# Editing a minibinder against a bS18 acetyltransferase

The target is [ribosomal protein bS18]-alanine N-acetyltransferase from Desulfuromonas sp.

Target sequence: MEGPIPVTEIRRLSVQDIATIANIEQLTNPSPWTVAQFRAELENPASRFDLLIADGRIAAFICAWIVADEMQIQDVATAPAEQRRGYAAQLLDHALLNARNEGVAKVFLEVRKGNFPARQLYLKFGFSITGVRPRYYSDNEDALLMLLDFDQ

Starting binder sequence: MSEEEKKRNQEKLQKLLEIAKTFAKVLPGKDLNKSIERVIRAIQNGSIEPDEETLDEILRLLRKAKRRQ

All structures here come from models, and every effect on binding is computed from them rather than measured.

## The binder's third helix

The first mutant changes R to H at position 60, where the binder's arginine lies against the target's R133, another positive residue. The edit is predicted to be tolerated, with no clear gain, so the starting design remains the current lead. H60 keeps the packing and hydrogen bonds to R133, which suggests that the like charges cost little.

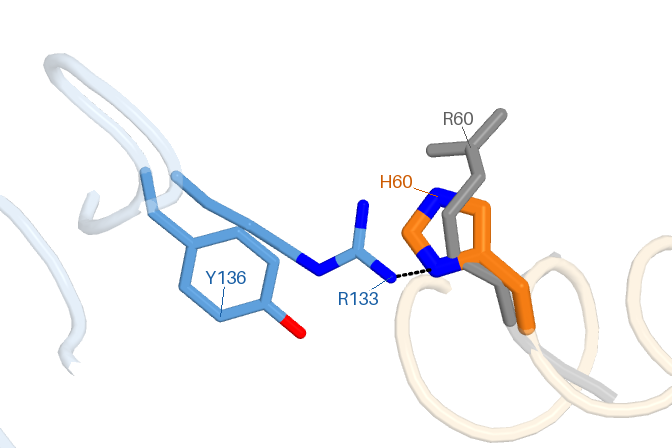
R to H at position 60, with the old side chain gray, the new one orange, and target R133 and Y136 blue. The close-ups each come from a single predicted structure, whose polar contacts are dashed; some don't hold up in repeat predictions, and the text doesn't count them.

Binder E52 also sits near a like charge, the target's E70. Changing E to N at position 52 is predicted to be neutral and is not kept. N52 makes no lasting target contact, so this repulsion also seems minor.

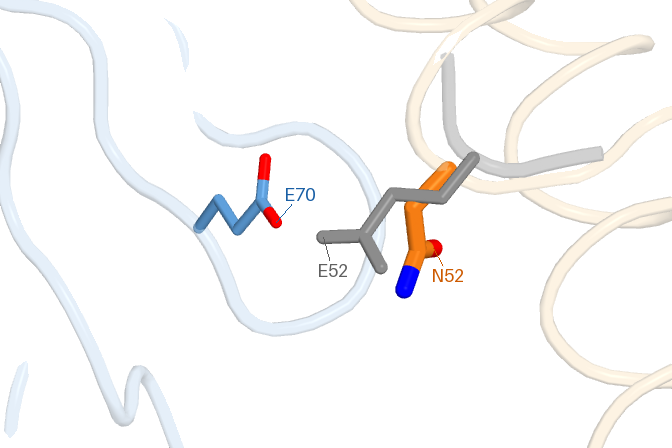
E to N at position 52, beside target E70.

## The first helix, its loop and the binder's tail

The next mutant combines K to F at position 12 with L to F at position 27. Binder K12 touches target V67 and forms a salt bridge with E70, while binder L27 rests on target Q37. The pair is predicted to be severely damaging, and no reliable complex emerges. The lost charge or the added bulk could be responsible.

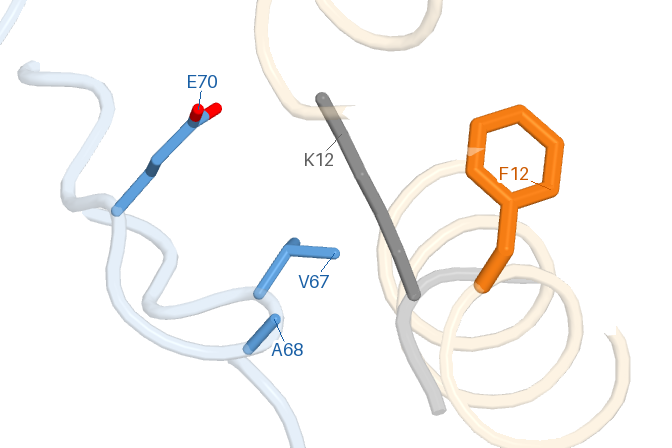
K to F at position 12, overlaid on the current lead's pose, with target V67, A68 and E70.

E to M at position 18 comes with L to V at position 27, replacing residues that touch target P45 and Q37, respectively. This mutant is predicted to be damaging. M18 still meets P45, but V27 hardly reaches Q37. Binder R8 also loses its salt bridge to target E70, so the cost may be spread over several sites.

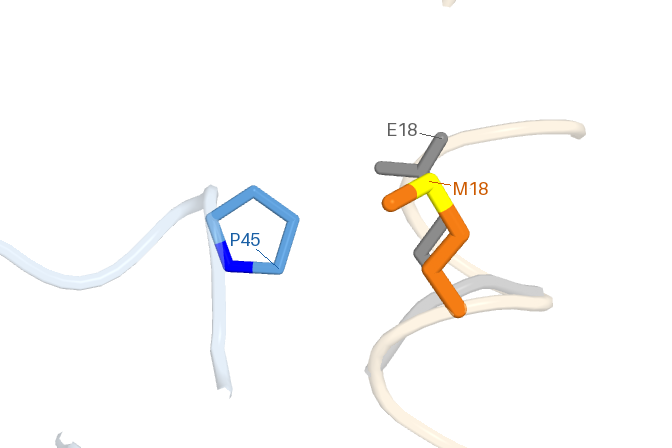
E to M at position 18, beside target P45.

Binder L59 lies against target W65 and Q72, and binder Q69 hydrogen bonds to the backbone of target P32. Together, L to K at position 59 and Q to E at position 69 are predicted to be tolerated, but are not carried forward. K59 gains a salt bridge to target E70 as binder R8 loses one, and E69 has no stable partner. Gains and losses may roughly cancel.

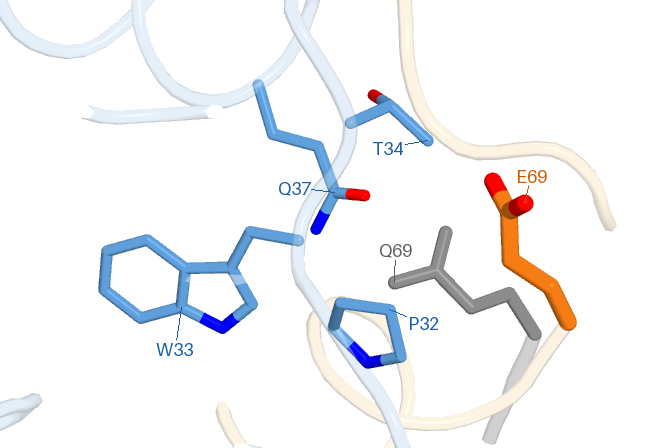
Q to E at position 69, with target P32, W33, T34 and Q37.

Another mutant pairs F to I at position 23 with Q to R at position 69. Besides that bond to target P32, it alters a ring nestled among target A40, E41, N44 and W65. The predicted effect is very damaging, and the binder cannot be placed with confidence. Isoleucine may cover this patch poorly, though the tail edit could contribute.

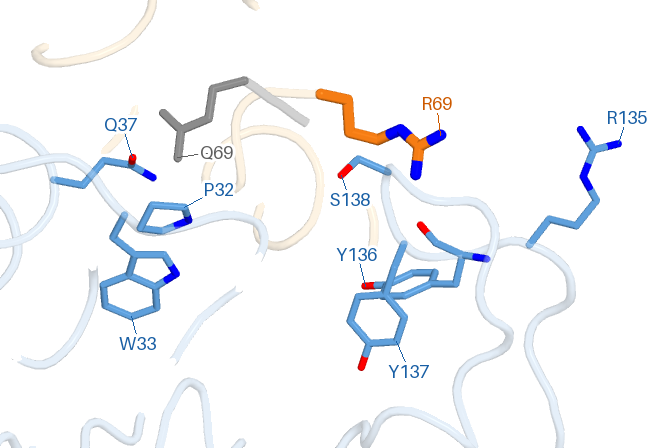
Q to R at position 69, overlaid on the current lead's pose, with target residues including P32, W33 and R135.

Next come K to F at position 15 and T to E at position 22. Binder K15 touches target V67 near the positive R48, and binder T22 fits against target A40, E43 and N44. The combination is predicted to be strongly damaging and yields no trustworthy pose. Placing glutamate beside E43 is a plausible cause, but neither edit is tested alone.

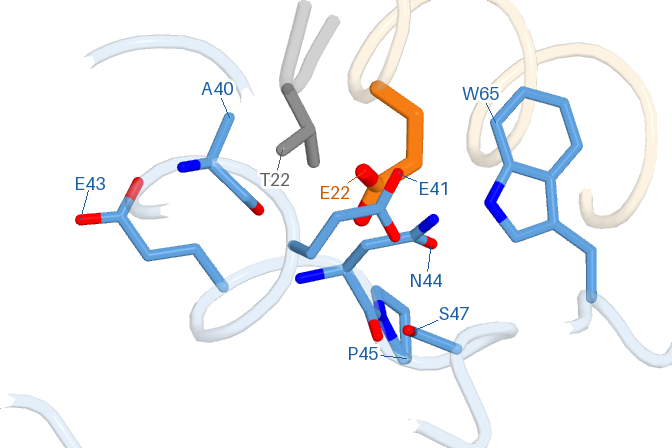
T to E at position 22, overlaid on the current lead's pose, with target residues including A40, E43 and N44.

A single edit, L to F at position 16, enlarges a side chain that rests on target V67. It is predicted to be highly damaging. There is no dependable pose to inspect, but both residues are hydrophobic, so size or shape is the likely problem.

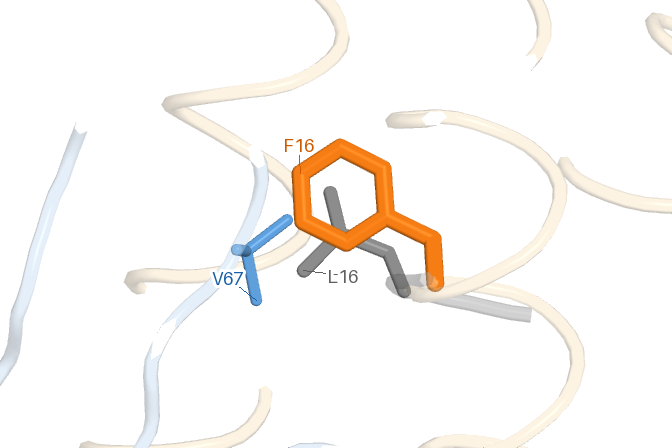
L to F at position 16, beside target V67.

F to D at position 23 alters the ring beside target E41 and W65. With it, R to E at position 67 replaces a tail residue that pairs with target E110 and touches Y136 and Y137. This mutant is predicted to be severely damaging, and its placement is uncertain. Both edits put negative charge near a target glutamate, so either could be repelled.

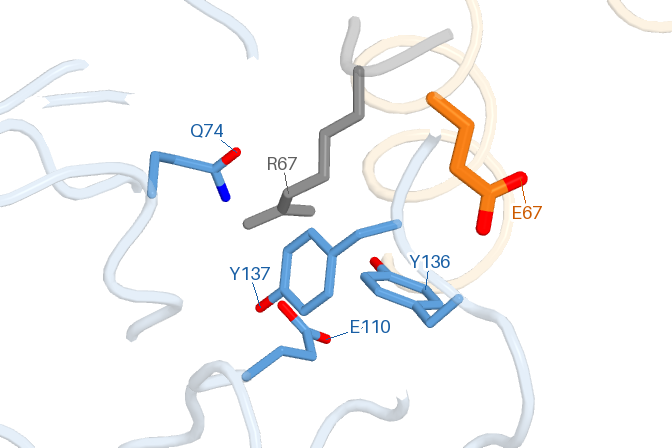
R to E at position 67, with target Q74, E110, Y136 and Y137.

## Around target W33 and W65

Binder K66 lies against target W33 and W65, with a salt bridge to E41 and a backbone hydrogen bond to Q37. Changing K to M at position 66 is predicted to be advantageous, and this mutant becomes the current lead. M66 gives up the salt bridge but still touches both tryptophans and makes backbone hydrogen bonds to W33 and Q37. Binder F23 also gains contact with Q37. A flexible, uncharged chain probably suits this aromatic surface better than lysine does.

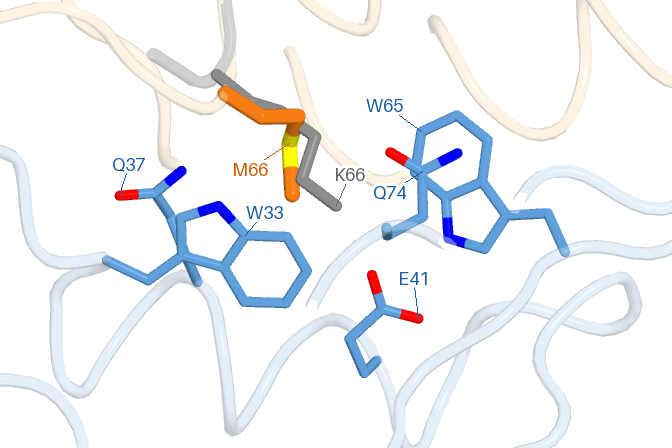
K to M at position 66, with target W33, Q37, E41, W65 and Q74.

In this lead, binder R67 forms salt bridges with target E25 and D75, bonds to the S31 backbone and touches W33. The next mutant joins R to N at position 67 with K to M at position 12, the lysine paired with target E70. It is predicted to be damaging. M12 keeps contact with target V67 and N67 hydrogen bonds to W33, but both positions lose their salt bridges, which probably accounts for the decline.

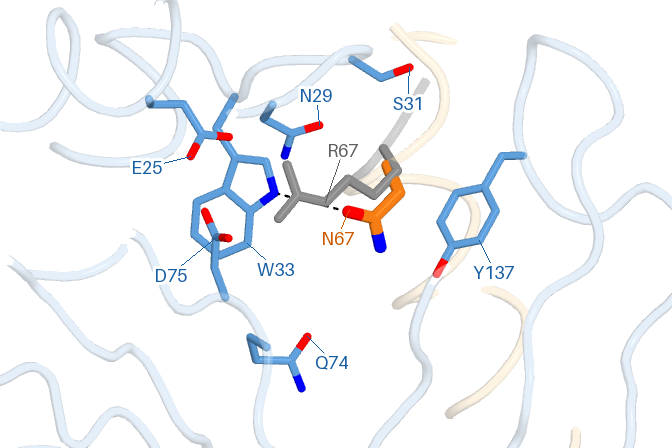
R to N at position 67, with target residues including E25, S31, W33 and D75.

T to K at position 22 puts a long, positive chain where threonine meets target A40, E43 and N44. The predicted effect is damaging. Of those partners, K22 retains only E43, and forms no salt bridge with it. A compact fit seems to matter more here than opposite charge.

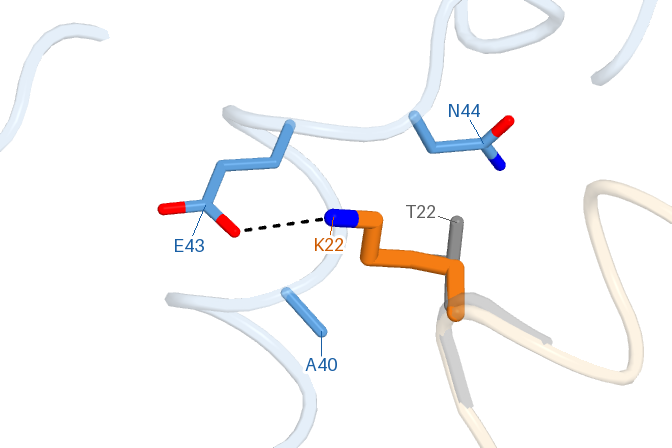
T to K at position 22, with target A40, E43 and N44.

F to V at position 23 and R to T at position 60 shrink the ring spanning target Q37, A40, E41, N44 and W65 and the arginine beside target R133. Together they are predicted to be damaging. V23 only grazes W65, T60 scarcely reaches R133, and binder T22 loses target A40 and E43. Lost packing around position 23 is the likelier cause, although it is not isolated.

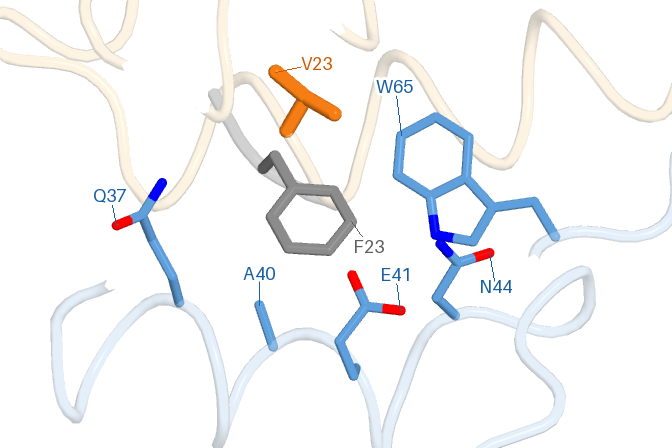
F to V at position 23, with target Q37, A40, E41, N44 and W65.

## Near target V67, P45 and the S31 loop

Binder K15 now touches target A46 and V67. Reversing its charge, K to E at position 15, is predicted to be tolerated, leaving the current lead in place. E15 keeps V67 and hydrogen bonds to the backbone of target A68, so the positive charge appears dispensable.

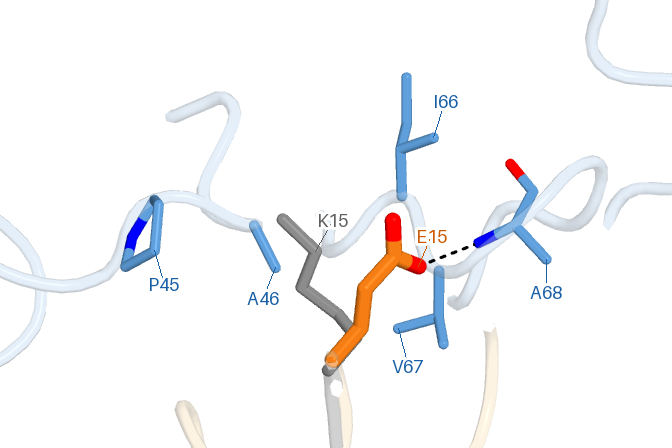
K to E at position 15, with target residues including A46, V67 and A68.

At the same site, K to T at position 15 is paired with S to E at position 35, a second-helix residue with no regular target contact. The pair is predicted to be advantageous, and both edits enter the current lead. T15 rests on target V67, E35 remains unengaged, and binder L62 gains contact with target W65. The smaller threonine may let the helices settle better, though E35 could act indirectly.

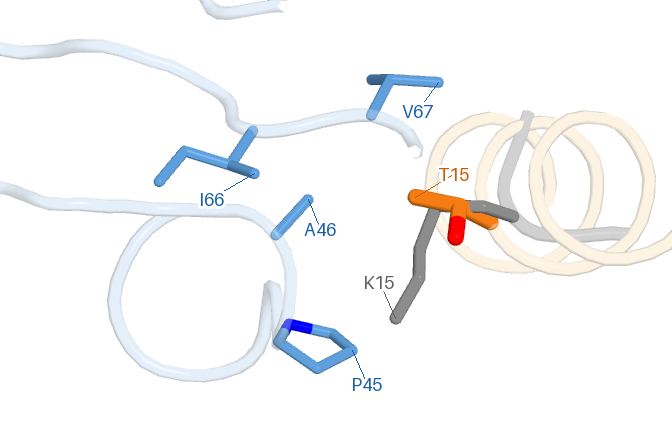
K to T at position 15, with target P45, A46, I66 and V67.

D to I at position 51 changes a loop residue without a steady target partner, while R to H at position 67 replaces the arginine bridging target E25 and D75. The mutant is predicted to be tolerated and is not kept. I51 gains no partner, and H67 only brushes target S31, W33 and a few nearby residues. The contacts do not explain why losing the bridges costs so little.

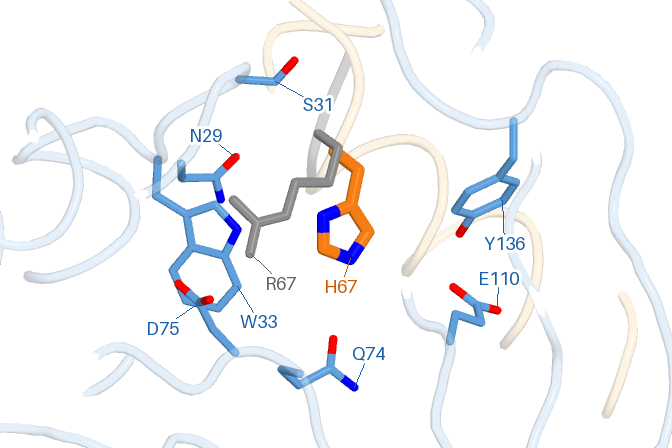
R to H at position 67, with target residues including N29, S31, W33 and D75.

L to F at position 13, which has no persistent target contact, accompanies E to T at position 18, which touches target P45. Predicted to be advantageous, this mutant becomes the current lead. F13 stays off the target and T18 keeps P45. Binder R68 gains a backbone hydrogen bond to target S31, while binder F23 and L62 lose target W65. These mixed changes give no clear reason for the gain.

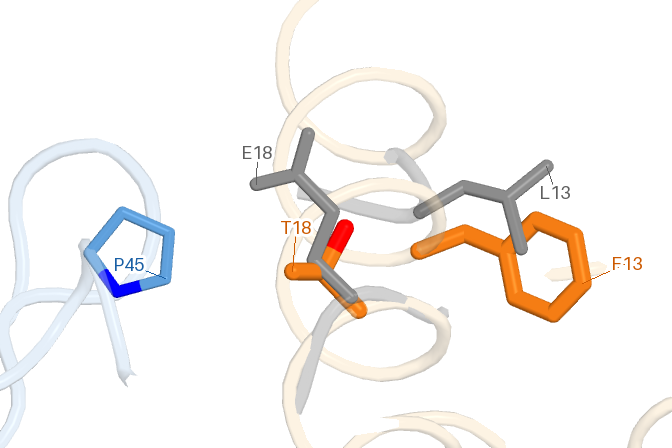
E to T at position 18 and L to F at position 13, with target P45.

R to H at position 60, beside target R133, is now combined with R to H at position 67, whose arginine engages target E25, N29, S31, W33 and D75. The combination is predicted to be damaging. Both histidines touch target Y136 and H60 keeps R133, but the polar network of position 67 disappears, as does the bond from binder R68 to S31. Each edit appears in an earlier tolerated mutant, so the cost may depend on their pairing or on this lead's more extensively bonded tail.

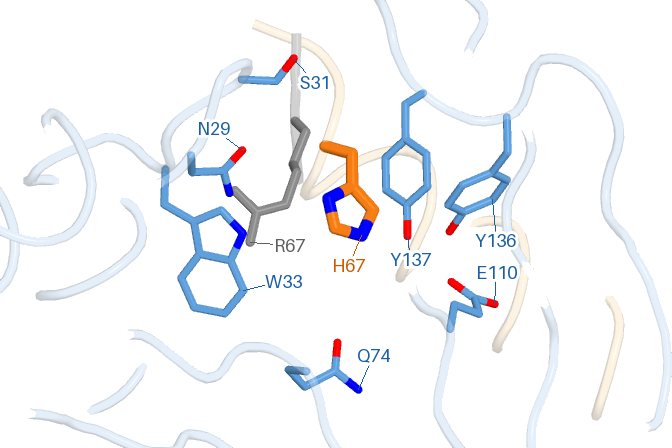
R to H at position 67, with target residues including N29, S31, W33 and Y136.

## The whole interface

The best design carries L to F at position 13, K to T at position 15, E to T at position 18, S to E at position 35 and K to M at position 66. Together these edits are predicted to be highly advantageous over the start, and the interface is modelled with confidence.

Final sequence: MSEEEKKRNQEKFQTLLTIAKTFAKVLPGKDLNKEIERVIRAIQNGSIEPDEETLDEILRLLRKAMRRQ

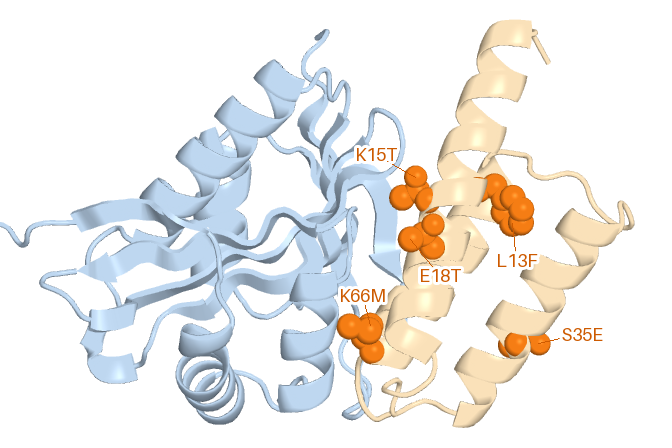
The final complex, with the target pale blue, the binder pale orange, and side chains that differ from the start as orange spheres.

Along the binder's first helix, the predictions favor a close fit: leucine at 16 against target V67, compact threonine at 22 against target A40, E43 and N44, and probably an aromatic ring at 23. Threonines at 15 and 18 also suit this face, although each is tested only with a partner edit. Positive residues at binder positions 8 and 12 complement the acidic patch of target D69 and E70.

At the other end, the clearest preference is for uncharged methionine at 66, against target W33. Binder R63 pairs with target E110, though it is never varied, and arginine at 67 pairs with target E25 and D75, with a benefit that seems to depend on context. The predictions argue against a bulky ring at 16, long charged chains at 22, smaller residues at 23, and giving up the salt bridges at 12 and 67 together.